Minibinder edits against a 5-oxoprolinase subunit B family protein

The binder covered a patch of beta strands and neighbouring loops on a 5-oxoprolinase subunit B family protein from Actinomycetes. The patch was rich in aromatic side chains and also included an arginine and a glutamate. The binder was a helical miniprotein of 65 residues. All structures and effects described here were computed, with predicted complexes judged at the interface, and none were measured.

Target sequence: PEATPDPVVLPVVFDGPDLAEVARLVGLAVPELVRALTAAELTVAFGGFAPGFGYLTGLLPELHVPRRATPRTRVPAGAVALAGEFAGVYPRASPGGWQLVGRTDAVLFDVQREPPALLRPGVPVRFREVS

Starting binder: DKYVQYIYLVIMIAKSVKKRGGTFEDFLKMAKEIIKDVPEEDRELFREVFEENKERIMNEVMAMR

A model of the two together, with the target as the first chain:
Amino acid sequence: PEATPDPVVLPVVFDGPDLAEVARLVGLAVPELVRALTAAELTVAFGGFAPGFGYLTGLLPELHVPRRATPRTRVPAGAVALAGEFAGVYPRASPGGWQLVGRTDAVLFDVQREPPALLRPGVPVRFREVS
Amino acid sequence: DKYVQYIYLVIMIAKSVKKRGGTFEDFLKMAKEIIKDVPEEDRELFREVFEENKERIMNEVMAMR
């Protein structure tokens, strides 16, 4: 039988500054939103402009939210975020307009690692809530 | 070479759209969203790459079986 690769499991503290707003936009209580995000079976669709950034697909349509009207001038490294149909993780501090729902300490890109990017097209991904 | 790097990104966007059964219109819509994530100093280059290559890339990706 075809082997199903184990997902990359990203530990996430869901304390992002946009978490409550995203919950409101999608009509869920915050704990319900967190459960829906951790239940999502995500896949890396493609890499972004930054080493280690992956666009994650697989969110239920009701979890699709618009980018912020005004992007932040600085989003911290490790920020877990949503935009349109995608989830993603900012690998470095950068400007960005995605809705920030949490943070992870996962190392998204490391030149000492083989391969260096954790999130590569086709890799299955899950979020796991941590405290 | 940033032009080449953005060519690869456009190819990957097209492949993602194809994998999901999307059309050329879906490819255009996705590119309009993705440019918002491109660093501001690179957006003009990304637009140039996309506009010069979008039809060729989507046609080539769709022809892949």

At the start, Leu9, Met12, Ile13 and Ser16 on the binder's first helix all lay against target Phe46, and Arg20 formed a salt bridge with target Glu85. On the second helix, Met30 touched the target's Glu85 and Phe86, and Ile34 touched its Phe46 and Tyr55. Binder Glu33, Lys36 and Asp37 gathered around target Arg67, with Asp37 also reaching the target's Phe49, Tyr55 and Trp98. In the following loop, binder Pro39 rested on target Phe49. Each mutant was made from the best design so far, called the current lead, and compared with it. Edits always refer to binder positions.

Swapping in E33Y left the binder with weaker predicted binding. Glu33, on the second helix, had formed a salt bridge with target Arg67. Tyrosine is bulkier and has no negative charge to offer an arginine, which was a plausible reason for the loss. The mutant could not be placed reliably on the target, though, so its new contacts were unknown. The starting design remained the current lead.

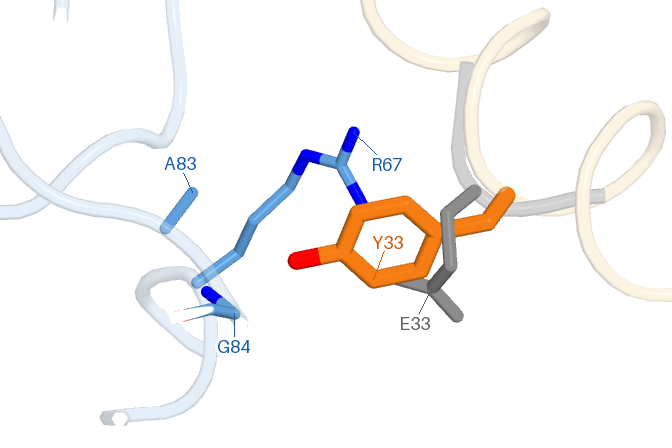
E33Y near target Arg67, Ala83 and Gly84, with the old side chain in gray, the new one in orange and target residues in blue. In every panel, a dashed line is a polar contact in that particular model; the description keeps to bonds found in a majority of the models.

Relative to the current lead, S16F made for a far better predicted binder. The small, polar Ser16 on the first helix had touched only target Phe46. Phenylalanine kept that contact and extended to the target's Ala45, Thr57, Glu85 and Phe86. The serine had apparently left a largely nonpolar stretch of surface uncovered, and a broad ring could bury it. This mutant became the current lead.

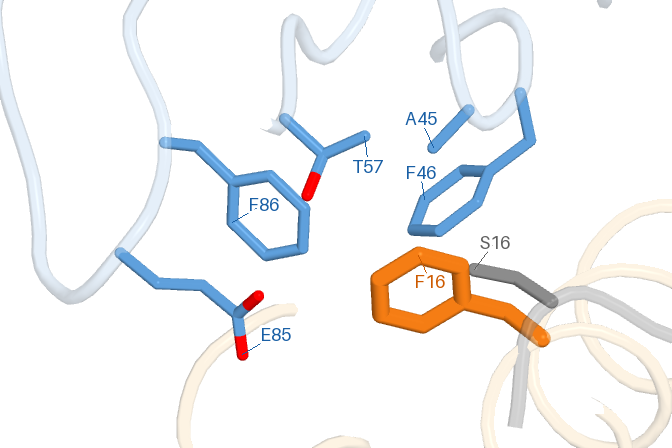
S16F with target Ala45, Phe46, Thr57, Glu85 and Phe86.

Against the current lead, F16L likely lost on binding. Leucine still met the target's Phe46, Thr57 and Phe86, but no longer reached Ala45 or Glu85. Together with the serine result, this suggested that being hydrophobic was only part of the job, and that the size and flat shape of the ring mattered too. Phe16 stayed.

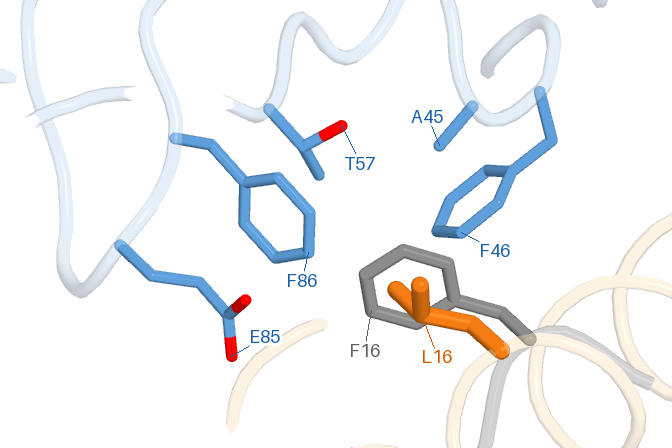
F16L with target Ala45, Phe46, Thr57, Glu85 and Phe86.

Putting in R20Y weakened the predicted binding. Arg20, further along the first helix, had paired with target Glu85, whereas tyrosine only grazed target Thr57. The edit seemed to trade a useful charge pair for a ring that found little to lie against, and it was dropped.

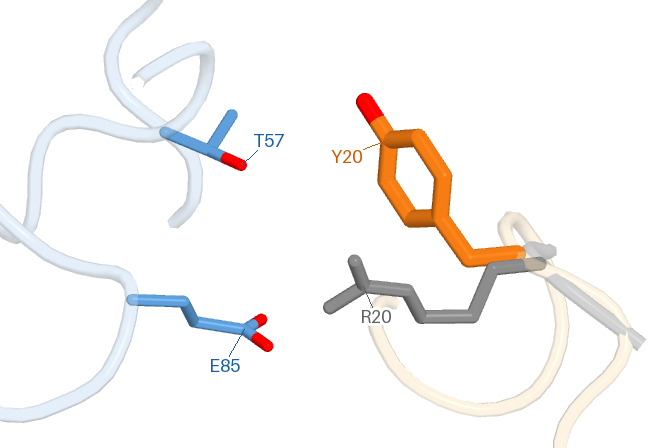
R20Y with target Thr57 and Glu85.

Compared with the current lead, D1S+L9M gave a better binder in the prediction. Position 1, at the binder's N-terminus, made no lasting target contact as either aspartate or serine. On the first helix, Leu9 had touched only target Phe46, while Met9 also reached the target's Gly48, Phe49 and Tyr55. The binder's Ile34, Val38 and its own Phe46, on the third helix, all gained contact with target Phe49 as well. A longer, unbranched side chain may have fitted more easily among the rings and let the neighbours settle in. That made L9M the likelier contributor, but the edits were not tested separately. Both were carried forward.

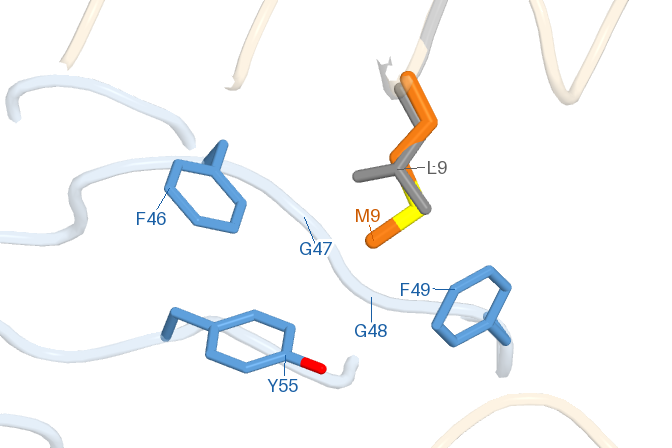
L9M with target Phe46, Gly47, Gly48, Phe49 and Tyr55.

I34V likely tied with the current lead on binding. Ile34, on the second helix, had lain against the target's Phe46, Phe49 and Tyr55. Valine, one carbon smaller, kept Phe46 and Tyr55 but gave up Phe49, as did binder Asp37. Meanwhile the backbone of binder Glu33 gained a hydrogen bond to target Arg67. These shifts may have roughly cancelled, and Ile34 was retained.

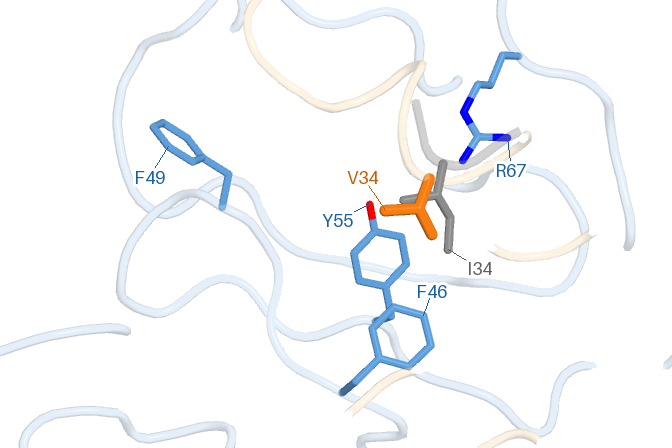
I34V with target Phe46, Phe49, Tyr55 and Arg67.

Swapping in M12Q left an equally good binder, as far as the model could tell. In the current lead, Met12 on the first helix only brushed the target's Phe46 and Pro121, and glutamine made just a faint contact with Phe46. With so little packing at stake, a polar side chain of similar length apparently cost little. The current lead kept Met12.

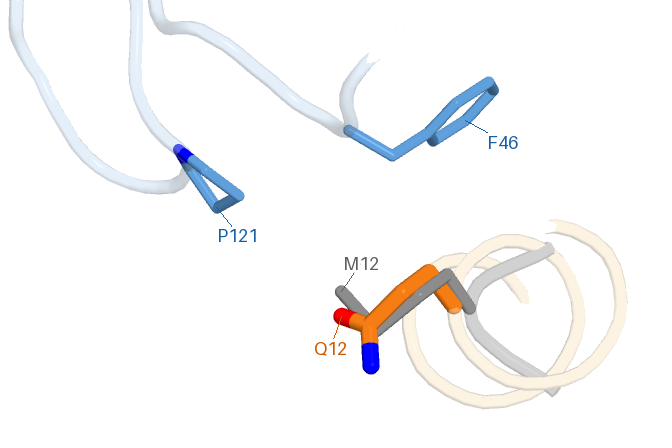
M12Q with target Phe46 and Pro121.

Relative to the current lead, M9F+I34F made the binder a far poorer one by prediction. Phe9 kept the target's Phe46, Phe49 and Tyr55 but lost Gly48. Phe34 kept the target's Phe46 and Tyr55 and exchanged Phe49 for Phe86. The damage spread to unedited residues, as binder Ile13 came off target Phe46 and binder Met30 came off both Phe46 and Phe86. Two rigid rings aimed at the same part of the target may have crowded it and held the helices away. Neither edit could be blamed individually, and neither was kept.

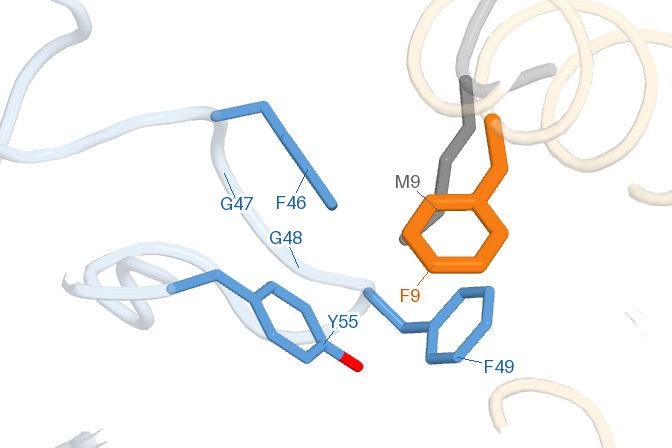
M9F with target Phe46, Gly47, Gly48, Phe49 and Tyr55.

Against the current lead, P39F was predicted to lose on binding. Pro39, in the loop after the second helix, had rested on target Phe49. Phenylalanine kept that contact and added target Ala50, so the contacts did not explain the result. Proline restricts the backbone, and it may have been helping to hold the loop in shape. It stayed in place.

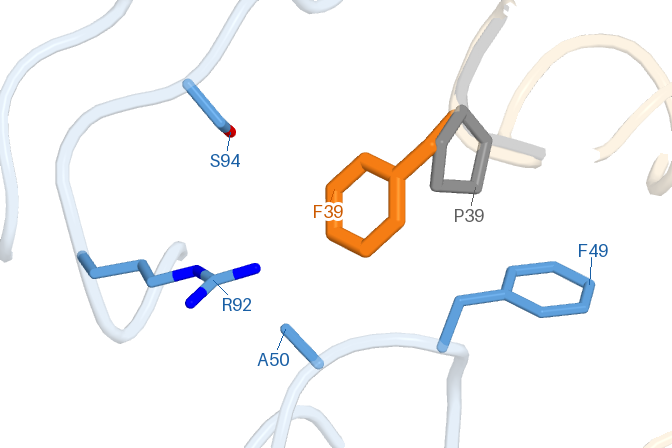
P39F with target Phe49, Ala50, Arg92 and Ser94.

Introducing K36H left the expected binding about where it was. Lys36, on the second helix, had lain alongside target Arg67, and histidine hardly touched that residue. Contact between two positively charged side chains was probably worth little to begin with. The current lead was unchanged.

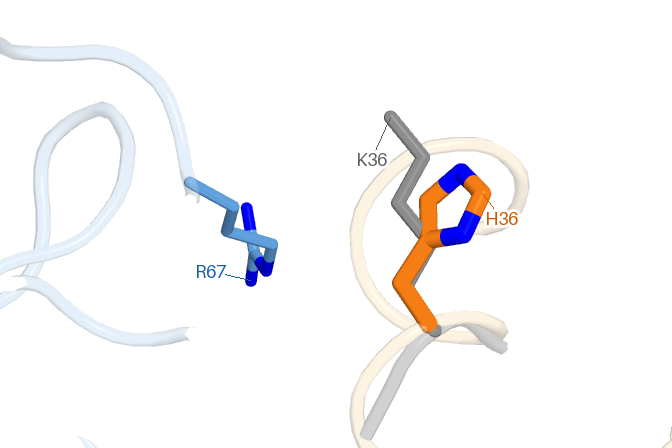
K36H with target Arg67.

Next to the current lead, R20N+I34W made a far poorer predicted binder. Arg20 had supplied the salt bridge to target Glu85, and Ile34 had fitted against the target's Phe46, Phe49 and Tyr55. The model found no dependable placement for the mutant, so there were no new contacts to interpret. Asparagine is short and uncharged, and tryptophan is much larger than isoleucine, so a lost charge pair, crowding or both could have been responsible. The pair was discarded.

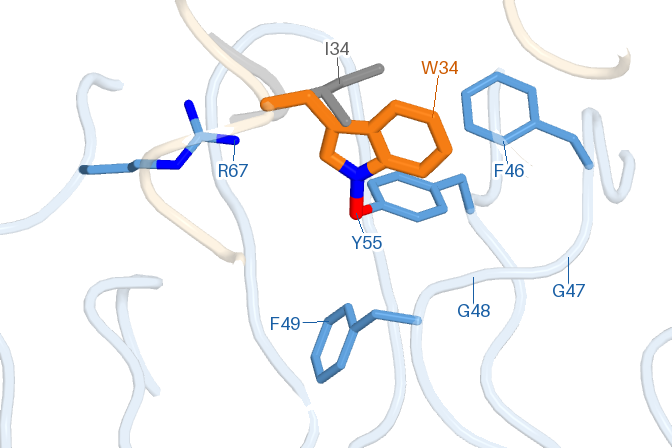
I34W with target Phe46, Gly47, Gly48, Phe49, Tyr55 and Arg67.

E33R likely lost to the current lead on binding. Reversing the charge removed the salt bridge with target Arg67. Arg33 formed one with target Glu85 instead, while binder Met30 lost contact with target Phe46. The new pair evidently did not make up the difference, perhaps because Glu85 already had binder Arg20 as a partner. As with tyrosine, the result suggested that this position was best served by an acid facing Arg67, and Glu33 stayed.

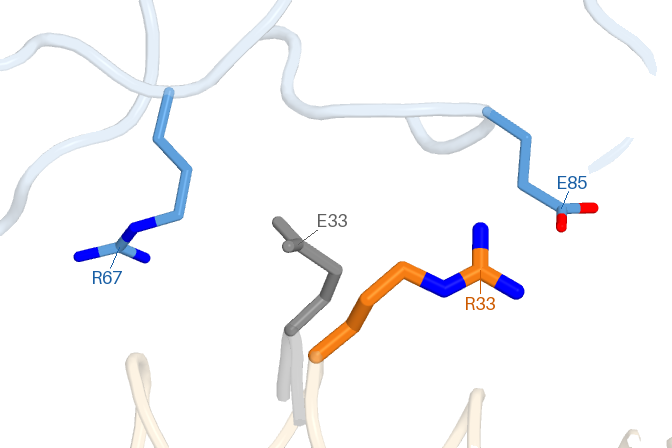
E33R with target Arg67 and Glu85.

Swapping in D37L left a far weaker binder in the model. Asp37, on the second helix, had hydrogen bonded to the target's Tyr55 and Trp98, formed a salt bridge with Arg67, and packed against Phe49 and Trp98. The mutant had no reliable bound arrangement. Leucine is similar in shape to aspartate but can make none of those polar bonds, which probably accounted for the drop. Even among aromatic residues, the target offered hydrogen bond donors that suited a carboxylate. Asp37 was kept.

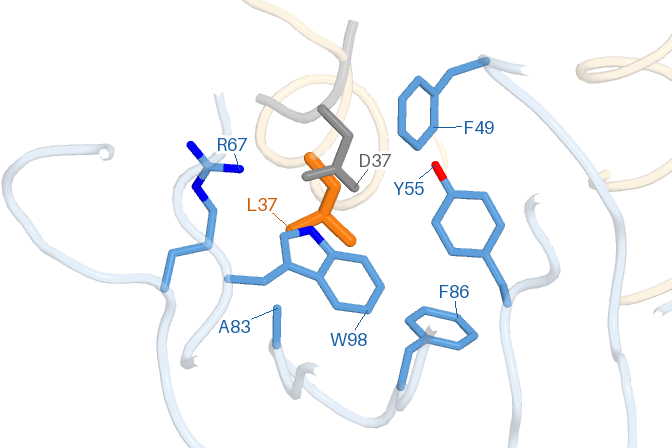
D37L with target Phe49, Tyr55, Arg67, Ala83, Phe86 and Trp98.

Relative to the current lead, I35G improved the predicted binding. Neither isoleucine nor glycine at this second-helix position had a stable contact with the target. The changes appeared nearby, where the backbone of binder Glu33 gained a hydrogen bond to target Arg67 and binder Ile34 gained contact with target Phe86. Glycine usually destabilizes a helix, but here its small size or flexibility may have let the neighbours sit more closely against the target. That explanation was indirect and uncertain. The mutant became the current lead.

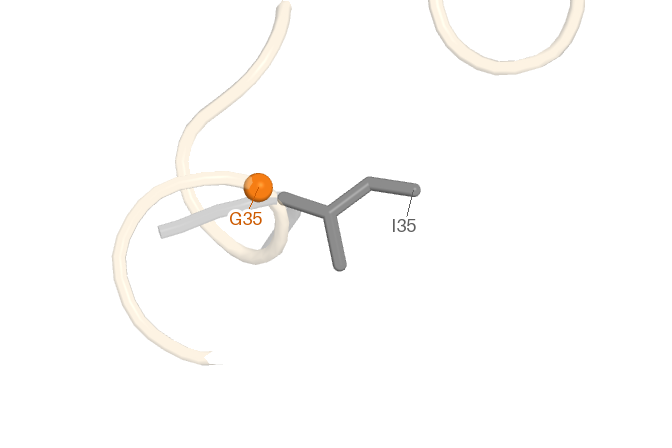
I35G, with no target residue near enough to be drawn.

Against the current lead, V38L likely lost on binding. Val38, in the loop after the second helix, had sat against target Phe49, which the larger leucine scarcely reached. Binder Asp37 and binder Phe46 also lost contact with target Phe49, and binder Ile34 lost target Phe86. The compact, beta-branched valine seemed to fit a space where leucine disturbed the surrounding packing. Val38 stayed.

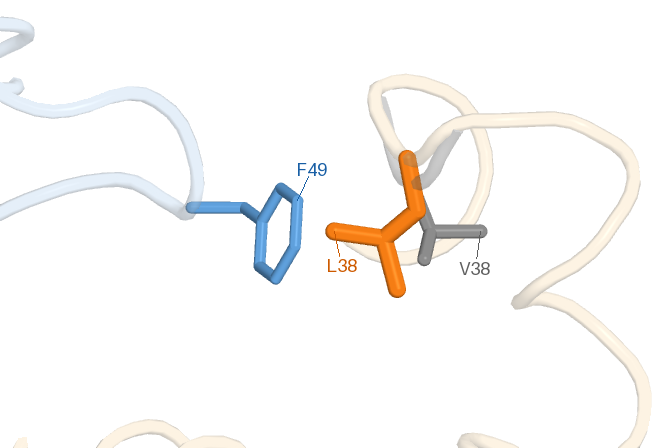
V38L with target Phe49.

Swapping in R20Y, this time in a lead carrying Ser1, Met9 and Gly35, again weakened the predicted binding. The salt bridge to target Glu85 gave way to the same glancing contact with target Thr57. Binder Met12 gained packing against target Phe46, but binder Ile34 lost target Phe86. Seeing the loss in two backgrounds supported the value of the charge pair, and Arg20 was retained.

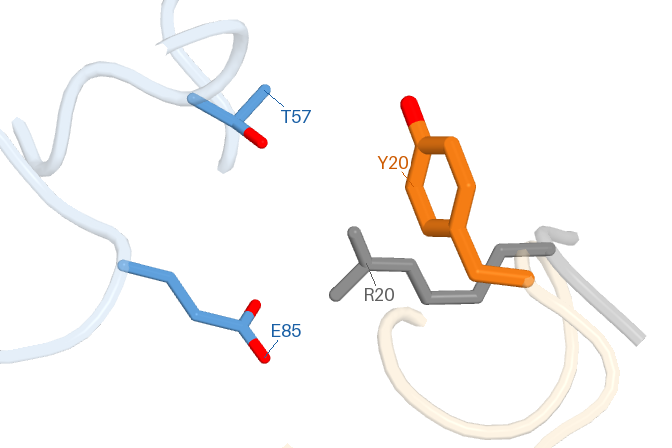
R20Y with target Thr57 and Glu85.

The best design overall was therefore the one carrying D1S+L9M+S16F+I35G. It was predicted to bind far better than the start, and its interface was modelled with confidence.

Final binder: SKYVQYIYMVIMIAKFVKKRGGTFEDFLKMAKEIGKDVPEEDRELFREVFEENKERIMNEVMAMR

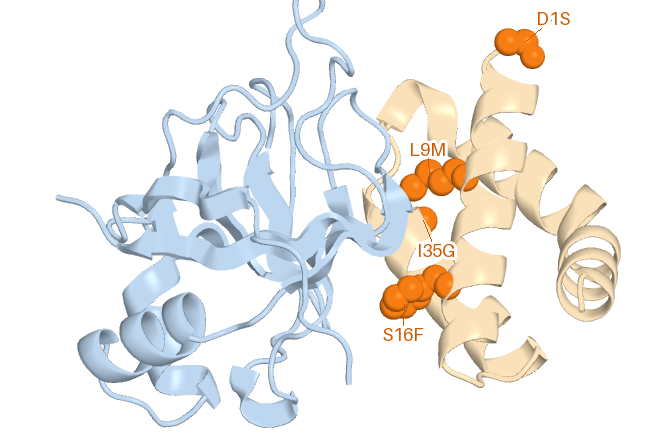
The whole final complex, with the target in pale blue, the binder in pale orange and the side chains that differ from the start as orange spheres.

For this target, the predictions favored close hydrophobic coverage of its Phe46 and Phe49, supported by specific polar bonds. Binder position 16 did best with phenylalanine, which in the final model covered the target's Ala45, Phe46 and Thr57. Binder Ile13, Met30 and Ile34 also enclosed target Phe46, while binder Tyr6, Met9, Ile34, Val38, Pro39 and Phe46 surrounded target Phe49. The favored choices there were methionine at 9 (introduced along with Ser1), isoleucine or valine at 34, valine at 38 and proline at 39, with glycine at 35 helping from outside the interface.

On the polar side, the predictions favored aspartate at binder position 37 for the target's Tyr55, Trp98 and Arg67, glutamate at 33 for target Arg67, and arginine at 20 for target Glu85. Positions 12 and 36 each tolerated the one substitution tried. The changes to avoid were removing or reversing those three charges, shrinking the ring at 16, and adding bulk at 38 or 39. Large aromatics at 34, and phenylalanine at 9, were also suspect, although they were only seen in double mutants.